The target is holo-[acyl-carrier-protein] synthase from Spiroplasma.

Target sequence: MKNVGIDIIEINRMQLKPEFIKRYLSQEEWKEFQTLATEFSKKQFLASKWALKEAIYKALPSEHLVFDQINITENEYGQPTVKIKDYQISLSLSHNQTNVVAIAICH

Starting nanobody, numbered sequentially along its chain: EVQLVESGGGVVQPGGSLRLSCAASGLTFSDYLMSWVRQAPGKGPEWVSRISKSGGFTYYADSVKGRFTISRDNSKNTLYLQMNSLRPEDTALYYCARSRWGFDIWLSSSQGTLVTVSS

Here is the predicted structure of the unmutated complex.
């Protein structure tokens, strides 16, 4: 079993059409997405969710993950968190102006 | 519609104090870390301070440590910045922002509040 996943996503390549967005976002993430005013903030949000979910997918290769069923939240300190079954998953993400990098570690 | 409205800016002499406020609406305020970001004329945006969701943890840029204090009142959906010992280099438009995943998210309706420190 792989227990580490990493992914990189180019922010400017994010599609903003609802049919593409709804494939990647949970209901709660979709509600938050709708509060974003600018194209830039929307693309940052989507790239972050996509990079995190791809990293999670790579860290759990035996699972059949559906991205819109994964809800990523943020703890008190601003760190991304997720609950999938009983897995202990640590997430982190970093970015510059053009790319987001995410890592997932399943313990 | 999410709105963040800054207020409390003004003209002050060096060494003076100002208290900025940011009124938030259209969101669950306590779900977000909040930041203050400033932009001086002719310069890019500069992060100033961030506060955790509960208000229990605060973070500051080195340039403002010891002089600025960020706080929040989640029952009033309001973010604050207490600025003491102001210097001419603190002159800027100040914006509040939601923080997510290390990004500070400005709203298009935010105009900021101008702080001018001059002798």
């Amino acid at each position: 079993m792989k227990n580490v996943g990493i992914d990189i996503i180019e922010i400017n390549r994010m599609q903003l059409k609802p049919e593409f967005i709804k494939r990647y976002l949970s209901q709660e993430e979709w509600k938050e997405f709708q509060t974003l005013a600018t194209e830039f903030s929307k693309k940052q949000f989507l790239a972050s969710k996509w990079a995190l979910k791809e990293a999670i997918y790579k860290a759990l290769p035996s699972e059949h993950l559906v991205f819109d069923q994964i809800n990523i939240t943020e703890n008190e300190y601003g760190q991304p968190t997720v609950k999938i079954k009983d897995y202990q998953i640590s997430l982190s993400l970093s970015h510059n102006q053009t790319n987001v990098v995410a890592i997932a570690i399943c313990h | 519609e999410v709105q963040l409205v800054e207020s409390g800016g003004g003209v002050v002499q060096p060494g003076g104090s100002l208290r900025l406020s940011c009124a938030a609406s259209g969101l669950t305020f306590s779900d977000y870390l909040m930041s203050w970001v400033r932009q001086a004329p002719g310069k890019g945006p500069e992060w100033v301070s961030r506060i955790s969701k509960s208000g229990g943890f605060t973070y500051y840029a080195d340039s403002v440590k010891g002089r600025f204090t960020i706080s929040r009142d989640n029952s009033k959906n309001t973010l604050y910045l207490q600025m003491n010992s102001l210097r001419p280099e603190d002159t800027a438009l100040y914006y509040c922002a939601r923080s997510r995943w290390g990004f500070d998210i400005w709203l298009s309706s935010s105009q900021g509040t101008l702080v001018t420190v001059s002798s």

All structures and outcomes here are computed predictions about the binding interface, not measurements.

## Candidate 1: L33N/L107P

Problem: Does L33N/L107P weaken or strengthen the starting binder's grip on the target?

Solution: It weakens the predicted grip. Binder L33 originally rests against target Y77 and G78, while binder L107 only grazes target T35 and A37. The edited binder cannot be placed reliably, and this pair alone cannot show which edit is responsible. The start remains the baseline, the design on which further edits are made.

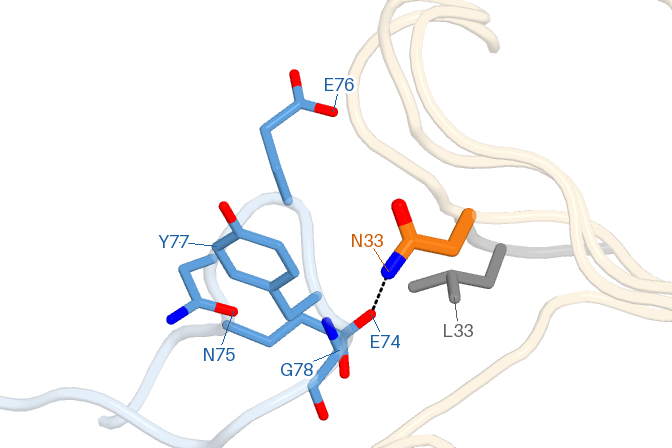
L33N beside target residues E74 to G78, with the old side chain in gray, the new one in orange and the target's residues in blue. Each close-up shows one of several predicted models, with close polar atoms joined by dashes; only those that persist from model to model count as bonds in the text.

## Candidate 2: L33N

Problem: Would L33N alone hurt how the binder sticks?

Solution: Yes, it is predicted to hurt badly, and the baseline stays. Again no trustworthy binding arrangement emerges. Asparagine is close to leucine in size but polar, which suggests that target Y77 and G78 need a nonpolar partner.

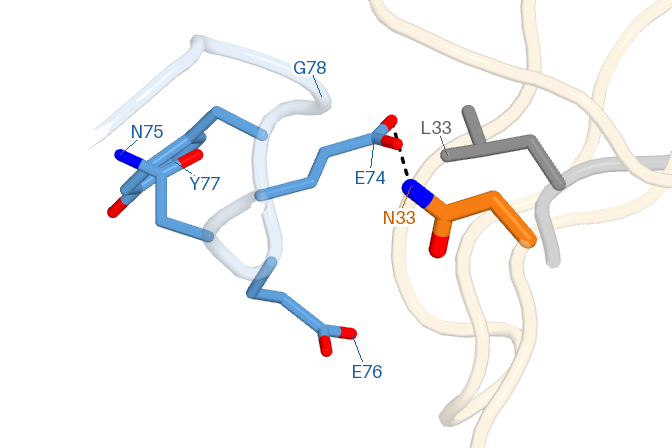
L33N with target E74, N75, E76, Y77 and G78.

## Candidate 3: G102H

Problem: The claim is that G102H makes a better binder than the baseline. Agree or disagree?

Solution: Disagree; predicted binding is about equal. The glycine's backbone hydrogen bond to target H95 gives way to histidine packing against target Q79, and binder K53 loses contact with target E76. The gain and losses may simply cancel. The edit is not kept.

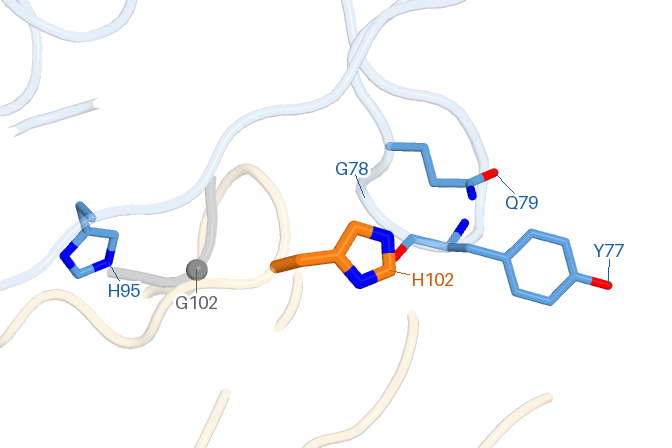
G102H with target Y77, G78, Q79 and H95.

## Candidate 4: I105Y/L107S

Problem: For I105Y/L107S, in which direction does binding change, if at all?

Solution: Upward: predicted binding improves, and both edits enter the baseline. Binder Y105 keeps the isoleucine's contact with target L36 and also reaches target S41. Binder S107 has no lasting contact where leucine brushed the target, and binder K53 gains a salt bridge to target E74. The ring's longer reach is a plausible cause, but neither edit is tested alone.

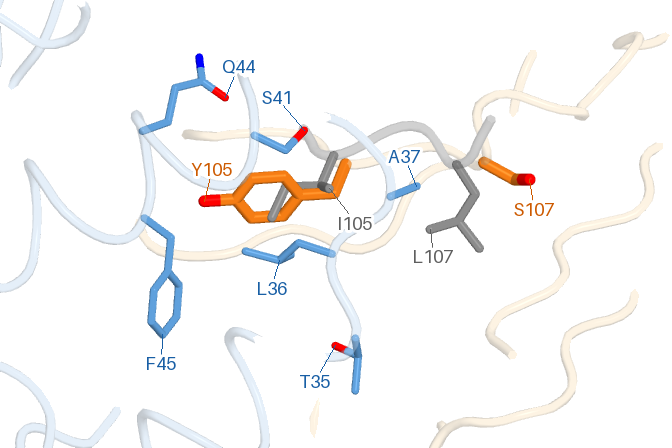
I105Y/L107S with target T35, L36, A37, S41, Q44 and F45.

## Candidate 5: K53R

Problem: Does K53R loosen or tighten the binder's hold?

Solution: It loosens the modelled hold, so lysine stays. Arginine preserves the hydrogen bond to the backbone of target E74, but not the packing or salt bridge with that residue. Binder L33 also loses target Y77, although binder R100 gains packing against target E32. Positive charge alone seems insufficient; the side chain's shape probably matters too.

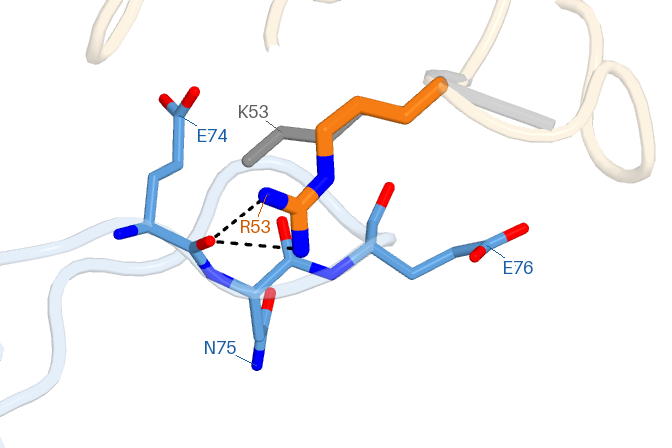
K53R with target E74, N75 and E76.

## Candidate 6: F57T

Problem: Would F57T harm the binder's attachment?

Solution: No, it is predicted to have no real effect. Phenylalanine lies against target E76 and Y77, and threonine keeps only the latter. Meanwhile binder K53 gains contact with target N75 and a backbone-to-backbone hydrogen bond with target E76, which may compensate for the missing ring. The baseline is unchanged.

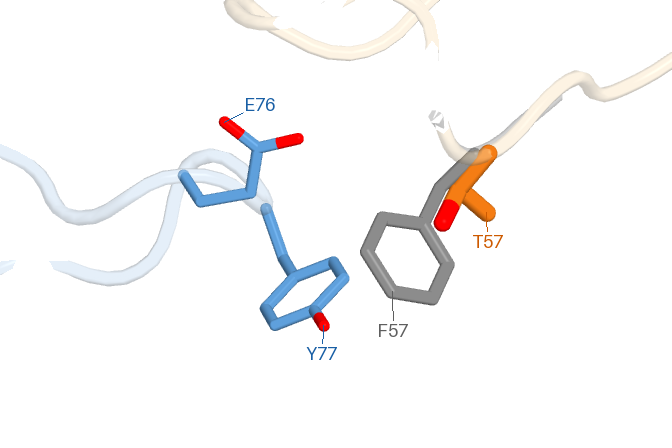
F57T with target E76 and Y77.

## Candidate 7: Y32R

Problem: Suppose someone claims that Y32R binds better than the baseline. Do you agree?

Solution: Disagree; it is predicted to bind worse and is set aside. Binder Y32 packs against and hydrogen-bonds to target E32, which arginine hardly contacts despite its opposite charge. Target E74 loses its salt bridge with binder K53 and its hydrogen bond with the backbone of binder W101. Binder R100 also comes near the similarly charged target K49, so the disturbance appears to spread.

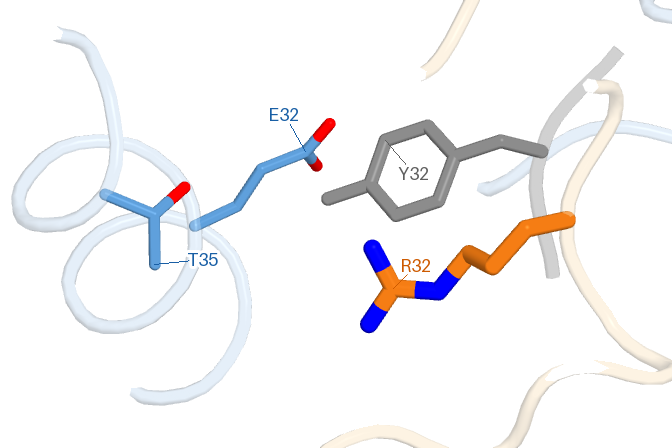
Binder edit Y32R with target E32 and T35.

## Candidate 8: W106F

Problem: Which way, if either, does W106F move binding?

Solution: Upward: computed binding improves, and F106 joins the baseline. The tryptophan has no persistent contact with the target, and the smaller phenylalanine only skims target A37. These contacts do not explain the gain.

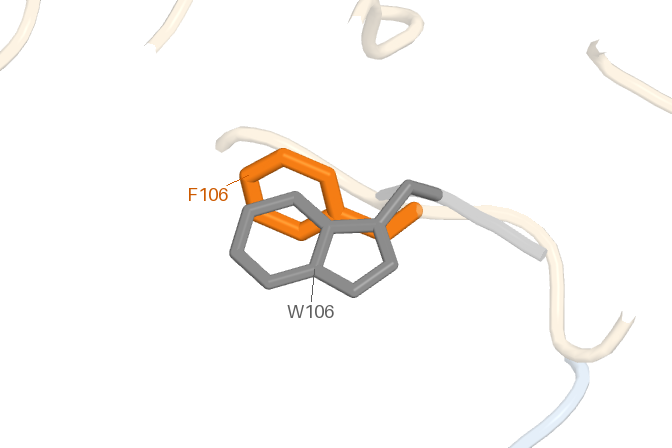
W106F, with no target residue close enough to be drawn.

## Candidate 9: Y105R

Problem: Is the grip weaker or stronger with Y105R?

Solution: Much weaker, by prediction, so tyrosine stays. Its ring sits against target L36 and S41, whereas arginine makes only glancing contact with these and with target Q44 and F45. Binder Y32 also lets go of target E32, and binder L33 of target Y77. A flexible, charged chain is probably a poor substitute for a ring on this partly nonpolar patch.

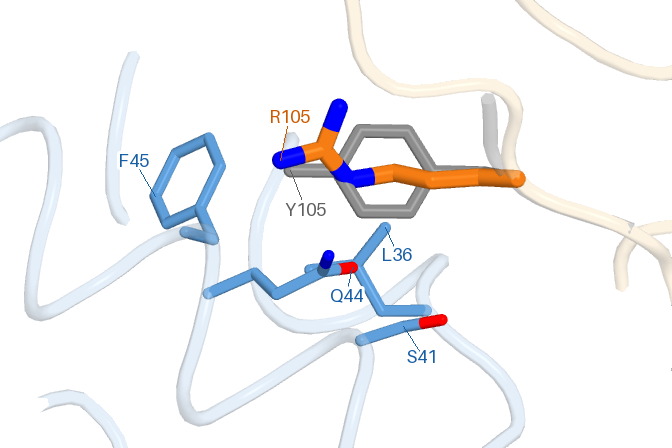
Y105R with target L36, S41, Q44 and F45.

## Candidate 10: L33F

Problem: Would L33F hurt how the binder holds on?

Solution: No, it is actually predicted to help, and it is carried forward. Phenylalanine retains the leucine's contacts with target Y77 and G78 and adds target E74 and E76. Binder S52 and K53 stop packing against target E76, and the hydrogen bond to target H95 passes from the backbone of binder G102 to that of W101. Together with L33N, this suggests that the site rewards broad nonpolar coverage.

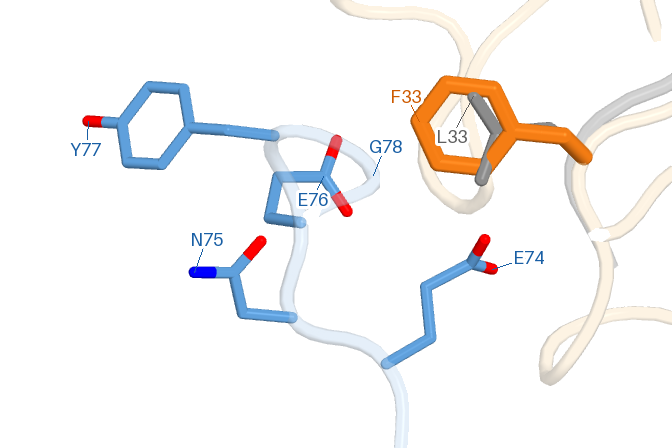
L33F with target E74, N75, E76, Y77 and G78.

## Candidate 11: G102Y

Problem: The G102Y variant is said to outdo the baseline. Agree or disagree?

Solution: Disagree; its predicted binding is far worse, and glycine stays. Binder G102 now only brushes target H95. The tyrosine's backbone hydrogen-bonds to that histidine, but binder W101 loses hydrogen bonds to target E74 and H95, and binder V2 leaves target T35. The added bulk may force the binder's loop into a less suitable shape.

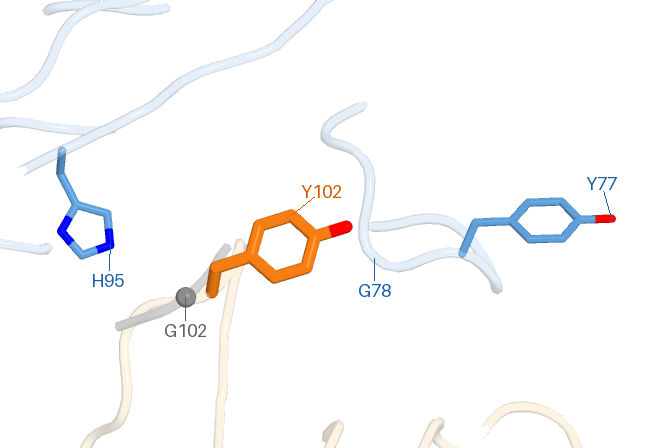
G102Y with target Y77, G78 and H95.

## Candidate 12: F103I

Problem: For F103I, what is the direction of any change in binding?

Solution: Downward: predicted binding deteriorates sharply, and the edit is dropped. Both side chains contact target Q44 and H95, so the direct partners do not explain it. Nearby, binder R100 stops packing against target E74, and binder W101 loses hydrogen bonds to target E74 and H95. The flat ring may support this loop in a way that branched isoleucine cannot.

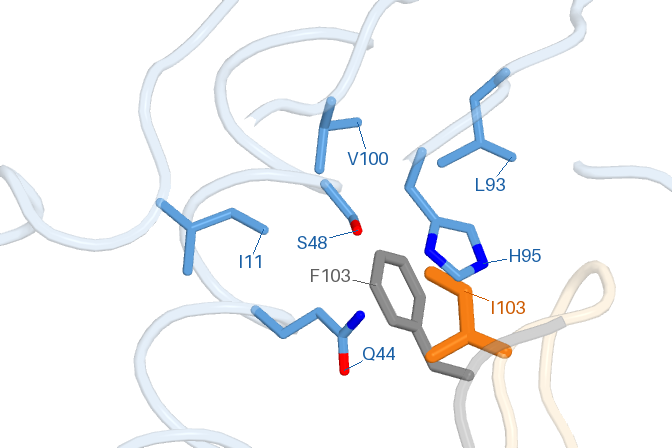
F103I with target I11, Q44, S48, L93, H95 and V100.

## Candidate 13: D31W/G102Y

Problem: Does D31W/G102Y strengthen or weaken the grip?

Solution: It greatly weakens the predicted grip, and neither edit is kept. Binder residue 31 scarcely meets target E74 as either aspartate or tryptophan. The backbone of binder Y102 again bonds to target H95, while binder V2 loses target T35 and binder W101 loses a hydrogen bond to target E74. Binder Y105 does gain target F45. Since G102Y alone fares far worse too, it could account for the drop, with no sign of rescue by D31W.

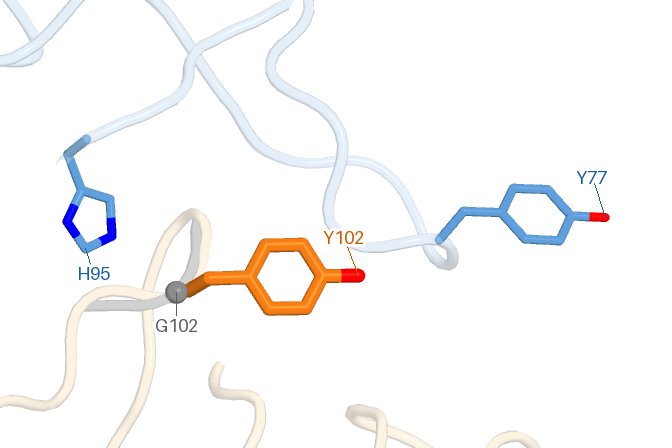
The G102Y edit of this pair, with target Y77 and H95.

## Candidate 14: W101L

Problem: Would W101L make the binder stick less well?

Solution: No, it is expected to help, and it enters the baseline. Tryptophan contacts target S48, K49, L52, I72, E74, P80 and L93. Leucine keeps only the packing against target E74 and P80 and, of the hydrogen bonds, the one from its backbone to target E74. Binder V2 also loses target T35. However, binder G102 regains its backbone bond to target H95, and binder F103 adds target S48 and V100. The smaller residue may let its neighbours settle more closely.

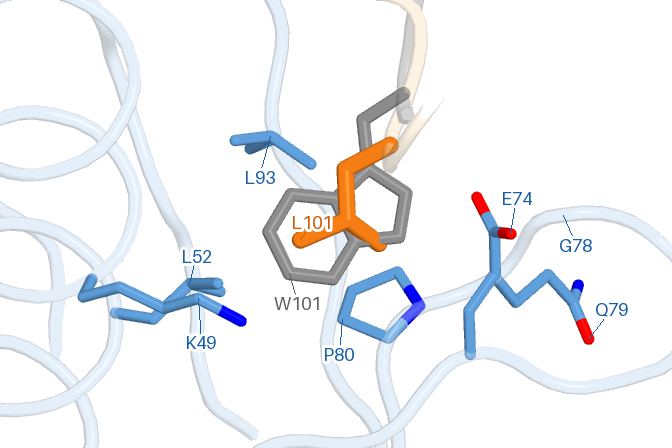
W101L with target K49, L52, E74, G78, Q79, P80 and L93.

## Candidate 15: Y105L

Problem: Consider the claim that Y105L improves on the baseline. Agree or disagree?

Solution: Disagree; modelled binding is worse, so tyrosine remains. Leucine holds the contact with target S41 but gives up target L36, and binder F103 loses target S48. Nonpolar character alone does not seem to replace the ring's span.

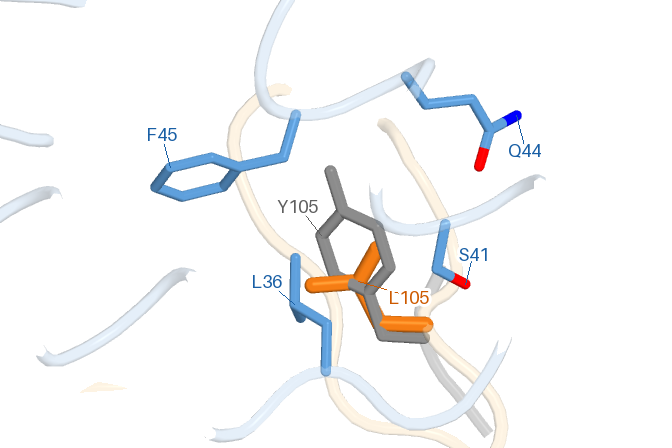
Y105L with target L36, S41, Q44 and F45.

## Candidate 16: K53D

Problem: With K53D, does binding go up, go down or stay level?

Solution: Down: predicted binding falls steeply, and the baseline stands. Lysine packs against target E74, bonds to its backbone and forms a salt bridge with it. With aspartate, the binder's placement is too uncertain to assign contacts. Repulsion from the acidic target residues E74 and E76 is a likely reason.

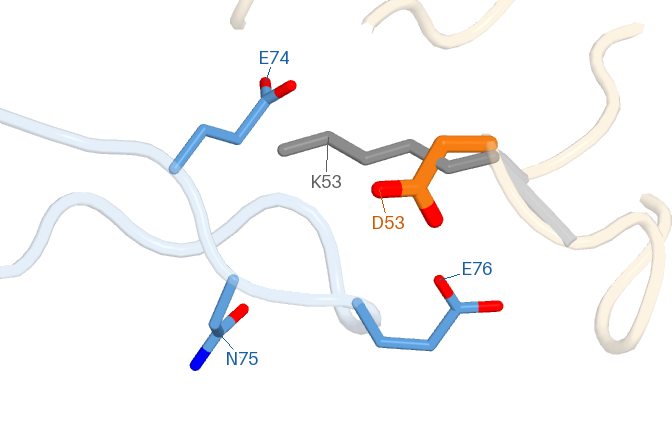
K53D laid onto the baseline's pose, with target E74, N75 and E76.

## What the target wants

The best design overall carries L33F/W101L/I105Y/W106F/L107S. It is predicted to bind far better than the start, and its interface is modelled with confidence.

Final sequence: EVQLVESGGGVVQPGGSLRLSCAASGLTFSDYFMSWVRQAPGKGPEWVSRISKSGGFTYYADSVKGRFTISRDNSKNTLYLQMNSLRPEDTALYYCARSRLGFDYFSSSSQGTLVTVSS

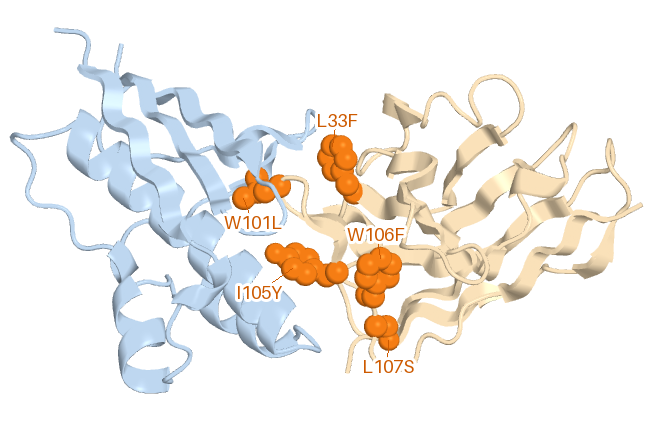
The whole final complex, with the target in pale blue, the binder in pale orange and side chains that differ from the start as orange spheres.

Along target E74 to G78, the predictions favor phenylalanine at binder position 33 and lysine at 53. Binder S52 and S54 hydrogen-bond to target E76, while binder position 57 accepts either phenylalanine or threonine. Binder R100 forms salt bridges with target E32 and E74, and binder R98 hydrogen-bonds to target T35, although no candidate tests these arginines or the two serines.

Elsewhere, the predictions favor binder Y32 against target E32, a moderately sized leucine at binder 101 against target E74 and P80, and glycine at binder 102, where histidine does about as well. Aromatic rings fare best at binder 103, against target Q44, S48, H95 and V100, and at binder 105, across target L36 and S41. Binder F106 is favored without a clear contact to explain it, and the separate effect of binder S107 is unknown.

On the binder, the predictions argue against asparagine at 33, aspartate or arginine at 53, arginine at 32 or 105, tyrosine at 102, and aliphatic replacements for the rings at 103 and 105. They tend to favor side chains that fit while leaving their neighbours well placed, even when a larger one touches more of the target.